The starting design was a 118-residue nanobody set against a helical surface of a WXG100-family protein from Eubacteriales, whose sequence here may represent a single domain. All structures and binding effects described here were predicted from computer models of the interface, and none was measured. Residues are numbered sequentially along each chain, without an antibody numbering scheme.

Target sequence: MSESVIRKLDTSKMDAAIKAFSEGVKEYNNIRTTVKLATTNLFLDWSGKGRNAFEKDYEAIYIQLKDIEDILYELYNALVDGLSAYISSDEALNKKMTR

Starting nanobody: QVQLQESGGGLVQPGGSLRLSCAASGSDISTYYMGWYRQVPGKERELVATINDYGFTYFADSARGRFTISRGNAKNTVYLQMNNLKPEDTAVYYCWSYPSDRPLYDTWGQGTQVTVSS

Co-folded model of the target and the binder:
Amino acid sequence: MSESVIRKLDTSKMDAAIKAFSEGVKEYNNIRTTVKLATTNLFLDWSGKGRNAFEKDYEAIYIQLKDIEDILYELYNALVDGLSAYISSDEALNKKMTR
Amino acid sequence: QVQLQESGGGLVQPGGSLRLSCAASGSDISTYYMGWYRQVPGKERELVATINDYGFTYFADSARGRFTISRGNAKNTVYLQMNNLKPEDTAVYYCWSYPSDRPLYDTWGQGTQVTVSS
């Protein structure tokens, strides 16, 4: 046994982290969807000057919520890409070790 | 301005399956939230399923486990696969869409009838 040899990544913990993050992104999507549905229903019964002001505030807020979704998705992708790169490196080392 | 055209509705027996399609034109839907609503006469439209621009989905409780939603961005189309259909699934199904960064720009299709009858 070579104790200076490569330490294997525990991919089960990485997989669990990716799954947990994916569930978080999914829950965020659920929140945005719920907000959209509630405001759609509200706008059906609402008219007047107050509605126009609310629509502008809502649009600004919704754009910020979309920005957060984009960030969460980028972080999720970084985890997946990082795991894929590590697995590819580990497979290359295994290939060398089985020659 | 996106336009939406549904297809795939019809009459089916309980336990059967249908696949609805929503073909979009006028804009590329890759950055749109897409979804399906349904309406029974005399009732409000209710959400069935959505898919965001990253492919994450949301389902109403009535659809969860029986329906799936997917997008074919190359064909500018969204699909609703409905399995194990029940009489209470009888409704007009509407495709629905809005740009992911413009939530006040909803677009609706004309609707397609789904009838589940023994």

In the binder's CDR1, Tyr33 lay against target Arg32, while framework residues Tyr37 and Leu47 rested on target Leu37. CDR2 covered a patch that included target Val25, Asn29, Glu69, Asp70 and Tyr73. CDR3 stretched from target Lys36 and Lys66 across to Phe43, Glu55, Tyr58 and Tyr62. Each trial was made on the working design, the best one so far, and compared with it. Mutated positions always belong to the binder.

Trial 1 put valine in place of the binder's Tyr58, a CDR2 residue lying on target Asn30 and Thr33. The model found binding about as likely as before, and the working design stayed. Valine still touched Asn30 but lost Thr33, suggesting that the full ring was not essential in this setting.

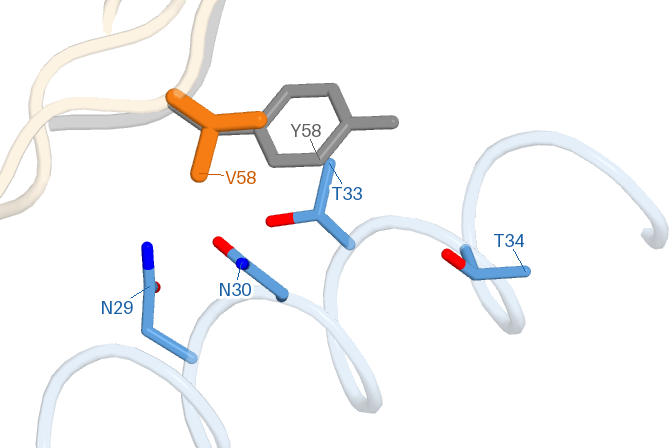
Valine in place of binder Tyr58 near target Asn30 and Thr33, with the old side chain gray, the new one orange and target residues blue. In every panel, a dashed line is a polar contact in that particular model; the text follows the consensus of the predictions, so the two can differ.

Trial 2 combined glycine in place of Phe56, arginine in place of Tyr58 and lysine in place of Asp106. In CDR2, Phe56 had leaned on target Val25 and Tyr73, and Tyr58 on Asn30 and Thr33; in CDR3, Asp106 had formed a salt bridge with target Lys36. The calculation disfavored the set and could not place the binder reliably. Lost packing and a positive charge facing Lys36 were both plausible causes.

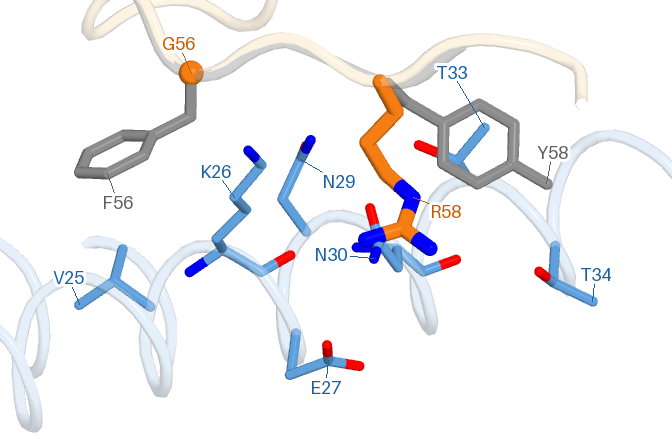
Glycine and arginine in place of binder Phe56 and Tyr58, overlaid on the earlier pose near target Val25, Asn30 and Thr33.

Trial 3 tried arginine in place of Tyr98 and serine in place of Leu104, both in CDR3. Tyr98 had packed against target Lys36 and Tyr62, hydrogen bonding to the latter, while Leu104 sat among target Phe43, Glu55 and Tyr58. By the model, this variant was less likely to bind. No dependable pose emerged, but arginine may have been repelled by Lys36, and serine offers little to an aromatic patch.

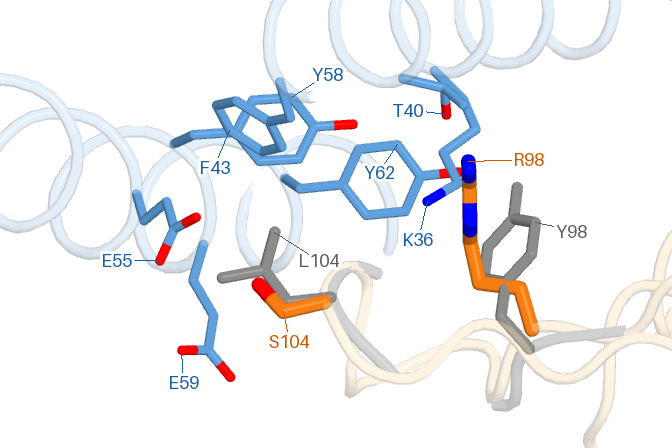
Arginine and serine in place of Tyr98 and Leu104, overlaid on the earlier pose near target Lys36, Phe43, Tyr58 and Tyr62.

Trial 4 introduced arginine in place of Tyr33, which had rested on target Arg32 and hydrogen bonded to it and to Glu69. The mutation was disfavored by the calculation, and the pose became uncertain. With target Arg32 so close, repulsion between positive charges was a reasonable explanation.

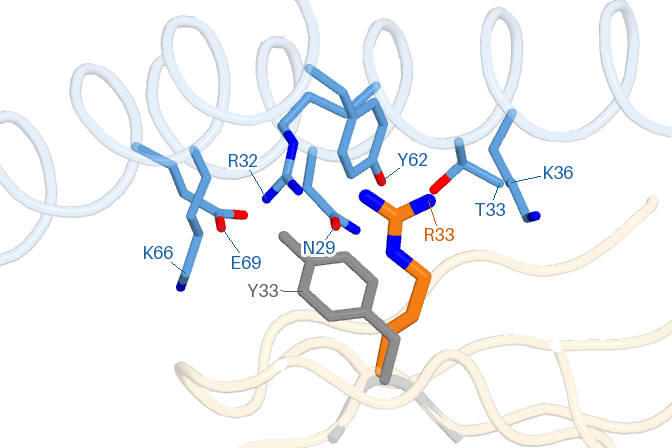
Arginine in place of Tyr33, overlaid on the earlier pose near target Arg32 and Glu69.

Trial 5 used threonine in place of Asn52, phenylalanine in place of Tyr54 and methionine in place of Tyr98. In CDR2, Asn52 had hydrogen bonded to target Asn29 and Glu69, and Tyr54 had lain along Glu69, Asp70 and Tyr73 with a hydrogen bond to Asp70. Tyr98 had engaged target Lys36 and Tyr62. The model judged binding less likely and settled on no clear arrangement. Each mutation removed or altered a hydrogen-bonding group, so none could be singled out.

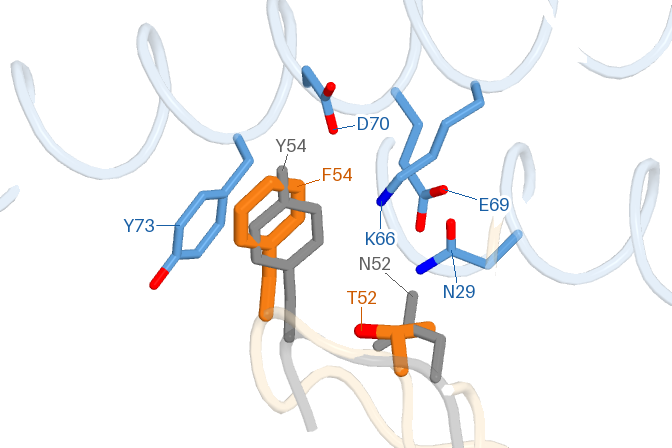
Threonine and phenylalanine in place of Asn52 and Tyr54, near target Asn29, Glu69, Asp70 and Tyr73.

Trial 6 brought together arginine in place of Tyr33, threonine in place of Asp101 and phenylalanine in place of Tyr105. Tyr33 had contacted target Arg32 and Glu69, whereas the CDR3 residues Asp101 and Tyr105 had only grazed target Ile63 and Glu59, respectively. The calculation disfavored the combination, again without a trustworthy pose. Arg33 had been disfavored alone, so little could be learned about its companions.

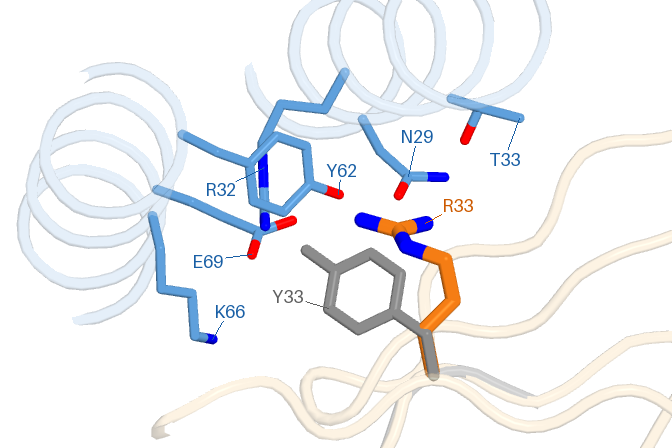
Arginine in place of Tyr33, superimposed on the earlier pose among target Arg32, Lys66 and Glu69.

Trial 7 placed arginine in place of Asp106, the salt-bridge partner of target Lys36. The variant was less likely to bind, by the model, and its position on the target was unresolved. Reversing the charge probably turned an attraction into a repulsion, as lysine may have done in trial 2.

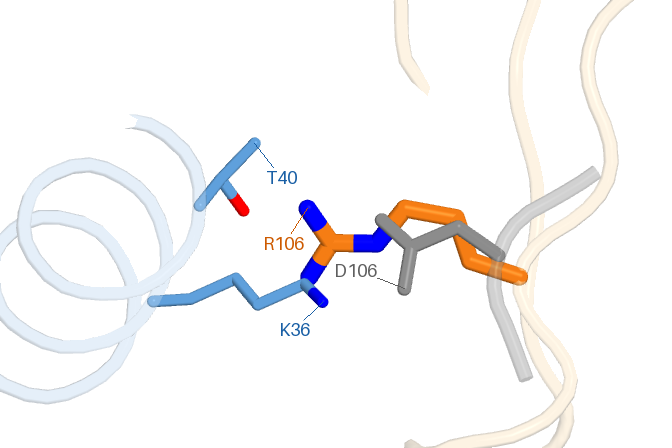
Arginine in place of Asp106, overlaid on the earlier pose beside target Lys36 and Thr40.

Trial 8 paired phenylalanine in place of Tyr54 with tyrosine in place of Asp101. Tyr54 had packed on target Glu69, Asp70 and Tyr73 and hydrogen bonded to Asp70, while Asp101 had brushed Ile63. The calculation showed no real preference, so neither mutation was kept. Phe54 preserved the packing without the hydrogen bond. Tyr101 lay on target Ile63 and Lys66 and hydrogen bonded to Asp67 and Asp70, but the binder's Ser100 lost a backbone hydrogen bond to target Arg32. Gains and losses may have cancelled.

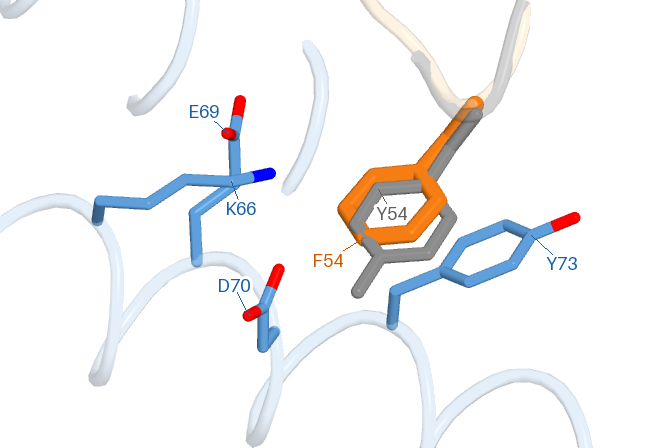
Phenylalanine in place of Tyr54, near target Glu69, Asp70 and Tyr73.

Trial 9 tested aspartate in place of Tyr33, phenylalanine in place of Tyr98 and asparagine in place of Asp101. The old residues had touched target Arg32 and Glu69, Lys36 and Tyr62, and, faintly, Ile63, in that order. The calculation strongly favored the variant, which became the working design. Asp33 formed a salt bridge with target Arg32, Phe98 kept its packing without the hydrogen bond, and Asn101 stayed at the margin. The binder's Leu104 gained contact with target Glu59, while Ser100 lost its backbone bond to Arg32. Charge pairing at position 33 would fit the earlier result with arginine, but the credit belonged to the set as a whole.

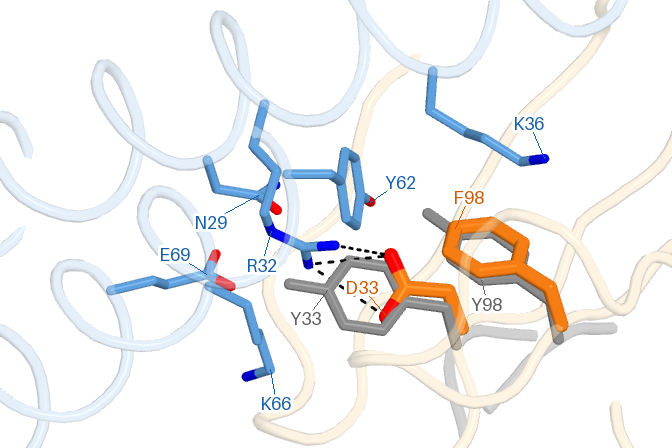
Aspartate and phenylalanine in place of Tyr33 and Tyr98, near target Arg32, Lys36 and Tyr62.

Trial 10 put leucine in place of Phe56, which now covered target Val25, Lys26, Asn29 and Tyr73. Predicted binding was essentially unchanged, and the mutation was not adopted. Leucine retained Val25 and Asn29, so a smaller hydrophobic side chain appeared sufficient.

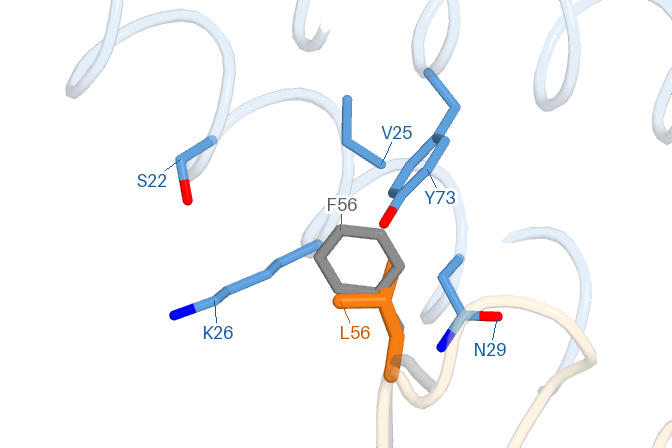
Leucine in place of Phe56, near target Val25, Lys26, Asn29 and Tyr73.

Trial 11 combined tyrosine in place of Phe98 with asparagine in place of Ser100, in CDR3. Phe98 had rested on target Lys36 and Tyr62, and Ser100 on Lys66. The model rated the pair about level with the working design, which was retained. Tyr98 hydrogen bonded to target Tyr58, and Asn100 to Tyr62. Target Lys36 gained a salt bridge with the binder's Asp33 but lost its bonds to Asp106 and the Pro103 backbone, an apparently even exchange.

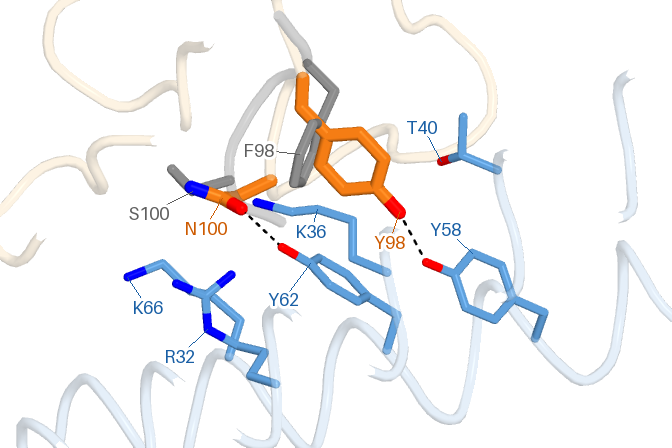
Tyrosine and asparagine in place of Phe98 and Ser100, near target Lys36, Tyr58, Tyr62 and Lys66.

Trial 12 tried isoleucine in place of Thr50 and valine in place of Leu104. Thr50, in CDR2, had scarcely reached target Thr33, while Leu104 packed against target Phe43, Glu55, Tyr58 and Glu59. The pair was disfavored by the calculation. Ile50 made fuller contact with Thr33, but Val104 lost Phe43 and Glu59, and the binder's Phe98 came away from target Tyr62. Valine's shorter reach may have outweighed any gain.

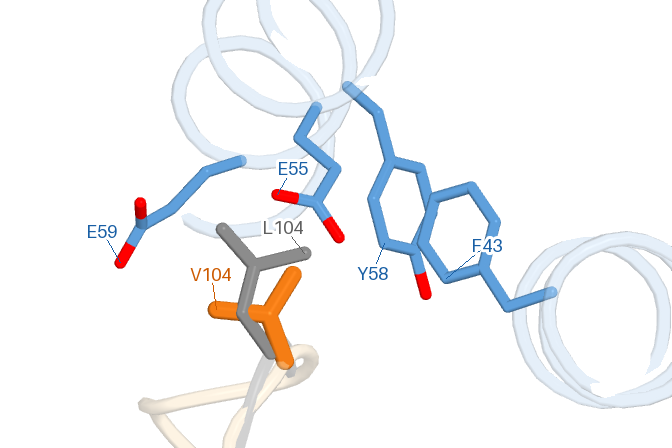
Valine in place of Leu104, near target Phe43, Glu55, Tyr58 and Glu59.

Trial 13 used methionine in place of Arg102 and arginine in place of Leu104. Arg102, in CDR3, had formed a salt bridge with target Glu59, and Leu104 had covered the patch around target Phe43 and Tyr58. By the model, binding became less likely. Met102 only skimmed target Tyr62, while Arg104 took over the Glu59 salt bridge and left the aromatic residues. The binder seemed to have moved a charge pair at the cost of packing.

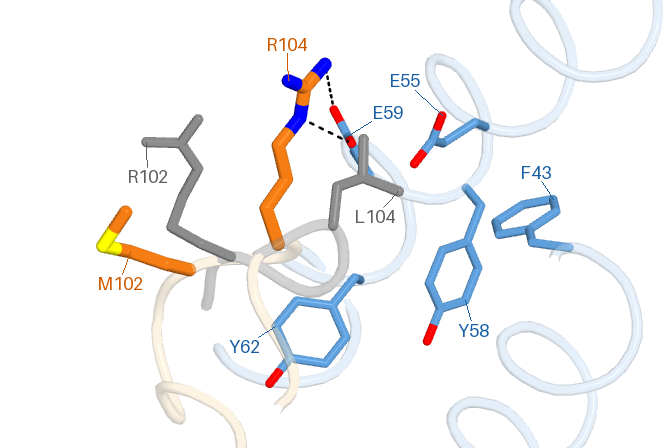
Methionine and arginine in place of Arg102 and Leu104, near target Phe43, Tyr58, Glu59 and Tyr62.

Trial 14 introduced serine in place of the binder's Tyr58, which now lay across target Asn30, Thr33 and Leu37. The calculation disfavored it. Serine hydrogen bonded to Asn30 but reached neither Thr33 nor Leu37, and the binder's Asn52 lost its bond to target Asn29. Since valine had been tolerated in the starting design, this position may need some nonpolar bulk more than a ring as such.

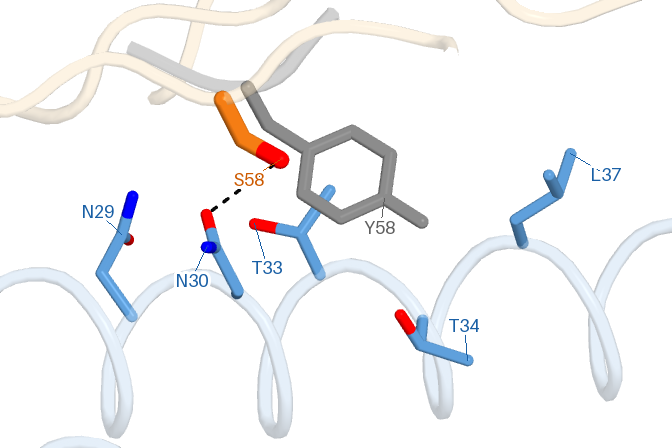
Serine in place of binder Tyr58, near target Asn30, Thr33 and Leu37.

Trial 15 combined asparagine in place of Asp33, lysine in place of Tyr58 and isoleucine in place of Pro103. Asp33 had paired with target Arg32, and Tyr58 had covered Asn30, Thr33 and Leu37. Pro103, in CDR3, had packed on target Tyr58, Glu59 and Tyr62, with its backbone bonded to Lys36. The variant was far less likely to bind, by the model. Asn33 hardly met Arg32 and Lys58 lost Leu37, although Ile103 kept proline's contacts and added others. The missing salt bridge was a likely cost, and removing proline may also have loosened the loop.

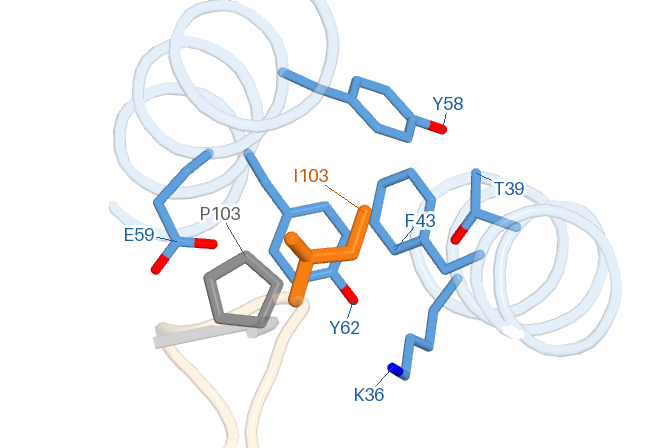
Isoleucine in place of Pro103, near target Lys36, Thr39, Tyr58, Glu59 and Tyr62.

Trial 16 paired leucine in place of Phe56 with arginine in place of Ser100. Phe56 had touched target Val25, Lys26, Asn29 and Tyr73, and Ser100 had touched Lys66. The calculation favored the pair, and both entered the working design. Leu56 kept Val25 and Asn29, while Arg100 lay along target Lys66 and formed salt bridges with Asp67 and Asp70. Leucine alone had made no difference in trial 10, which pointed to arginine. Its reach to the acidic residues apparently outweighed both the like charge of Lys66 and some lost CDR2 hydrogen bonds.

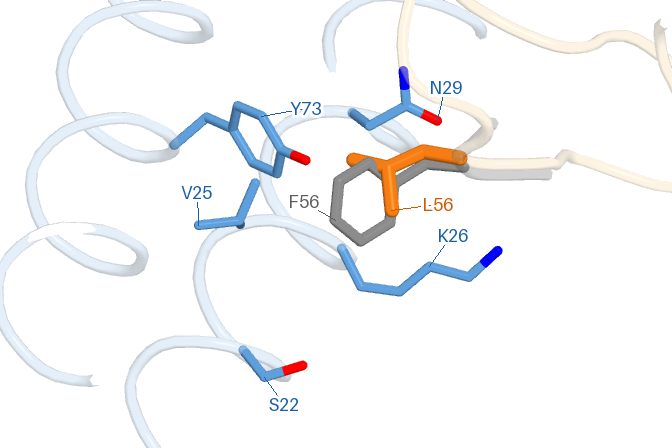
Leucine in place of Phe56, with target Val25, Asn29 and Tyr73 nearby.

Trial 17 tested tyrosine in place of Thr50, tyrosine in place of Phe98 and histidine in place of Leu104. Thr50 had grazed target Thr33, Phe98 had packed on Lys36 and Tyr62, and Leu104 on Phe43, Glu55 and Glu59. The set was strongly disfavored by the calculation, and no reliable pose remained. Tyr98 had been tolerated before, so crowding at position 50 or a more polar residue at 104 seemed likelier causes.

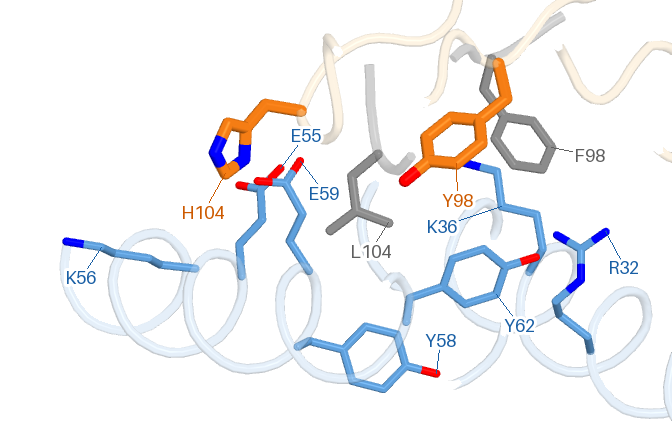
Tyrosine and histidine in place of Phe98 and Leu104, overlaid on the earlier pose near target Lys36, Glu55, Glu59 and Tyr62.

Trial 18 put arginine in place of Tyr105, which had made only glancing contact with target Glu59. The model found the variant more likely to bind, and it became the working design. Arg105 packed against target Glu55 and formed a salt bridge with it, while the binder's Asn52 and Tyr54 regained hydrogen bonds to target Asn29 and Asp70. A nearly idle position had probably become useful by matching a nearby charge.

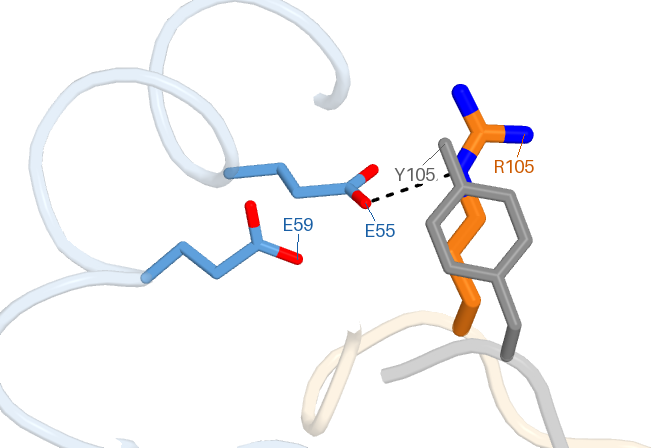
Arginine in place of Tyr105, near target Glu55 and Glu59.

Trial 19 brought together asparagine in place of Tyr54, arginine in place of Tyr58 and methionine in place of Phe98. Tyr54 had engaged target Asp70 and Tyr73, Tyr58 had covered Asn30, Thr33 and Leu37, and Phe98 had rested on Lys36. By the model, binding was much less likely. The binder shifted, with Arg58 pairing with target Glu69 and Asp70, Asn54 making no lasting contact and Met98 hardly any. Asp33 traded target Arg32 for Lys66, and the framework left target Leu37. The new salt bridges apparently could not replace the aromatic packing and the original alignment.

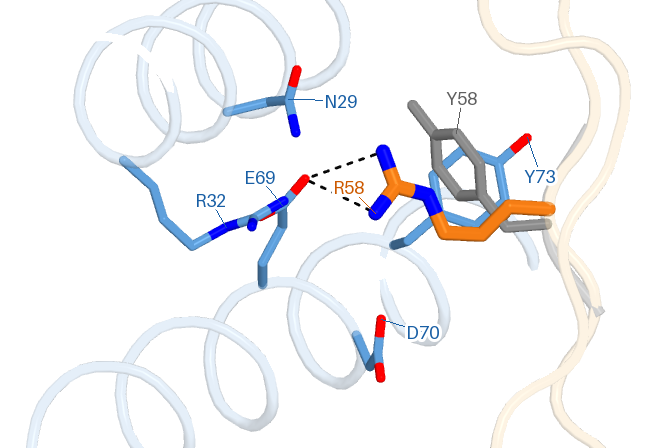
Arginine in place of binder Tyr58, with the old binder overlaid on the new pose near target Arg32, Glu69, Asp70 and Tyr73.

The best design overall was the one from trial 18, carrying Asp33, Leu56, Phe98, Arg100, Asn101 and Arg105. The calculation strongly favored it over the start, and its interface was predicted with confidence.

Final nanobody: QVQLQESGGGLVQPGGSLRLSCAASGSDISTYDMGWYRQVPGKERELVATINDYGLTYFADSARGRFTISRGNAKNTVYLQMNNLKPEDTAVYYCWSFPRNRPLRDTWGQGTQVTVSS

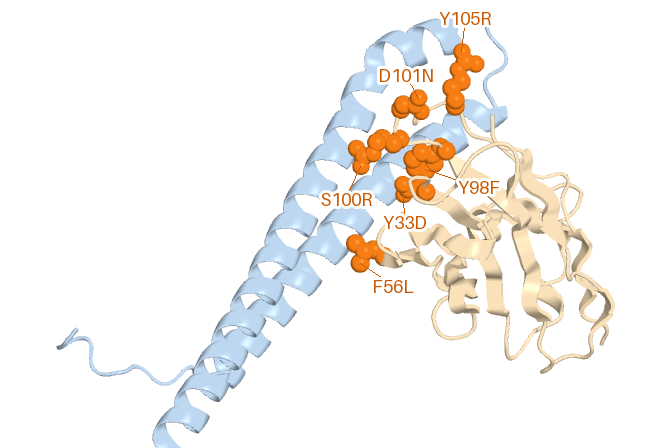
The whole final complex, with the target pale blue, the binder pale orange and side chains that differ from the start shown as orange spheres.

Against this target, the predictions favored charges matched to their local partners. That meant aspartate at binder positions 33 and 106, facing target Arg32 and Lys36, and arginine at 100, 102 and 105, reaching target Asp67, Asp70, Glu55 and Glu59. The benefit was clearest for Arg100 and Arg105, and Asp106 was clearly worth keeping, whereas the evidence for Asp33 and Arg102 came from combined mutations.

Around those charges, the favored designs kept close packing: an aromatic ring at binder position 54 against target Tyr73, another at 98 against Lys36, proline at 103 and leucine at 104. They also had nonpolar bulk at 58 and framework residues covering target Leu37. Position 56 accepted either leucine or phenylalanine. The predictions argued against positive charge at 33 or 106 and serine at 58, and, less directly, against shortening Leu104, making it polar, or giving up established packing for a new salt bridge.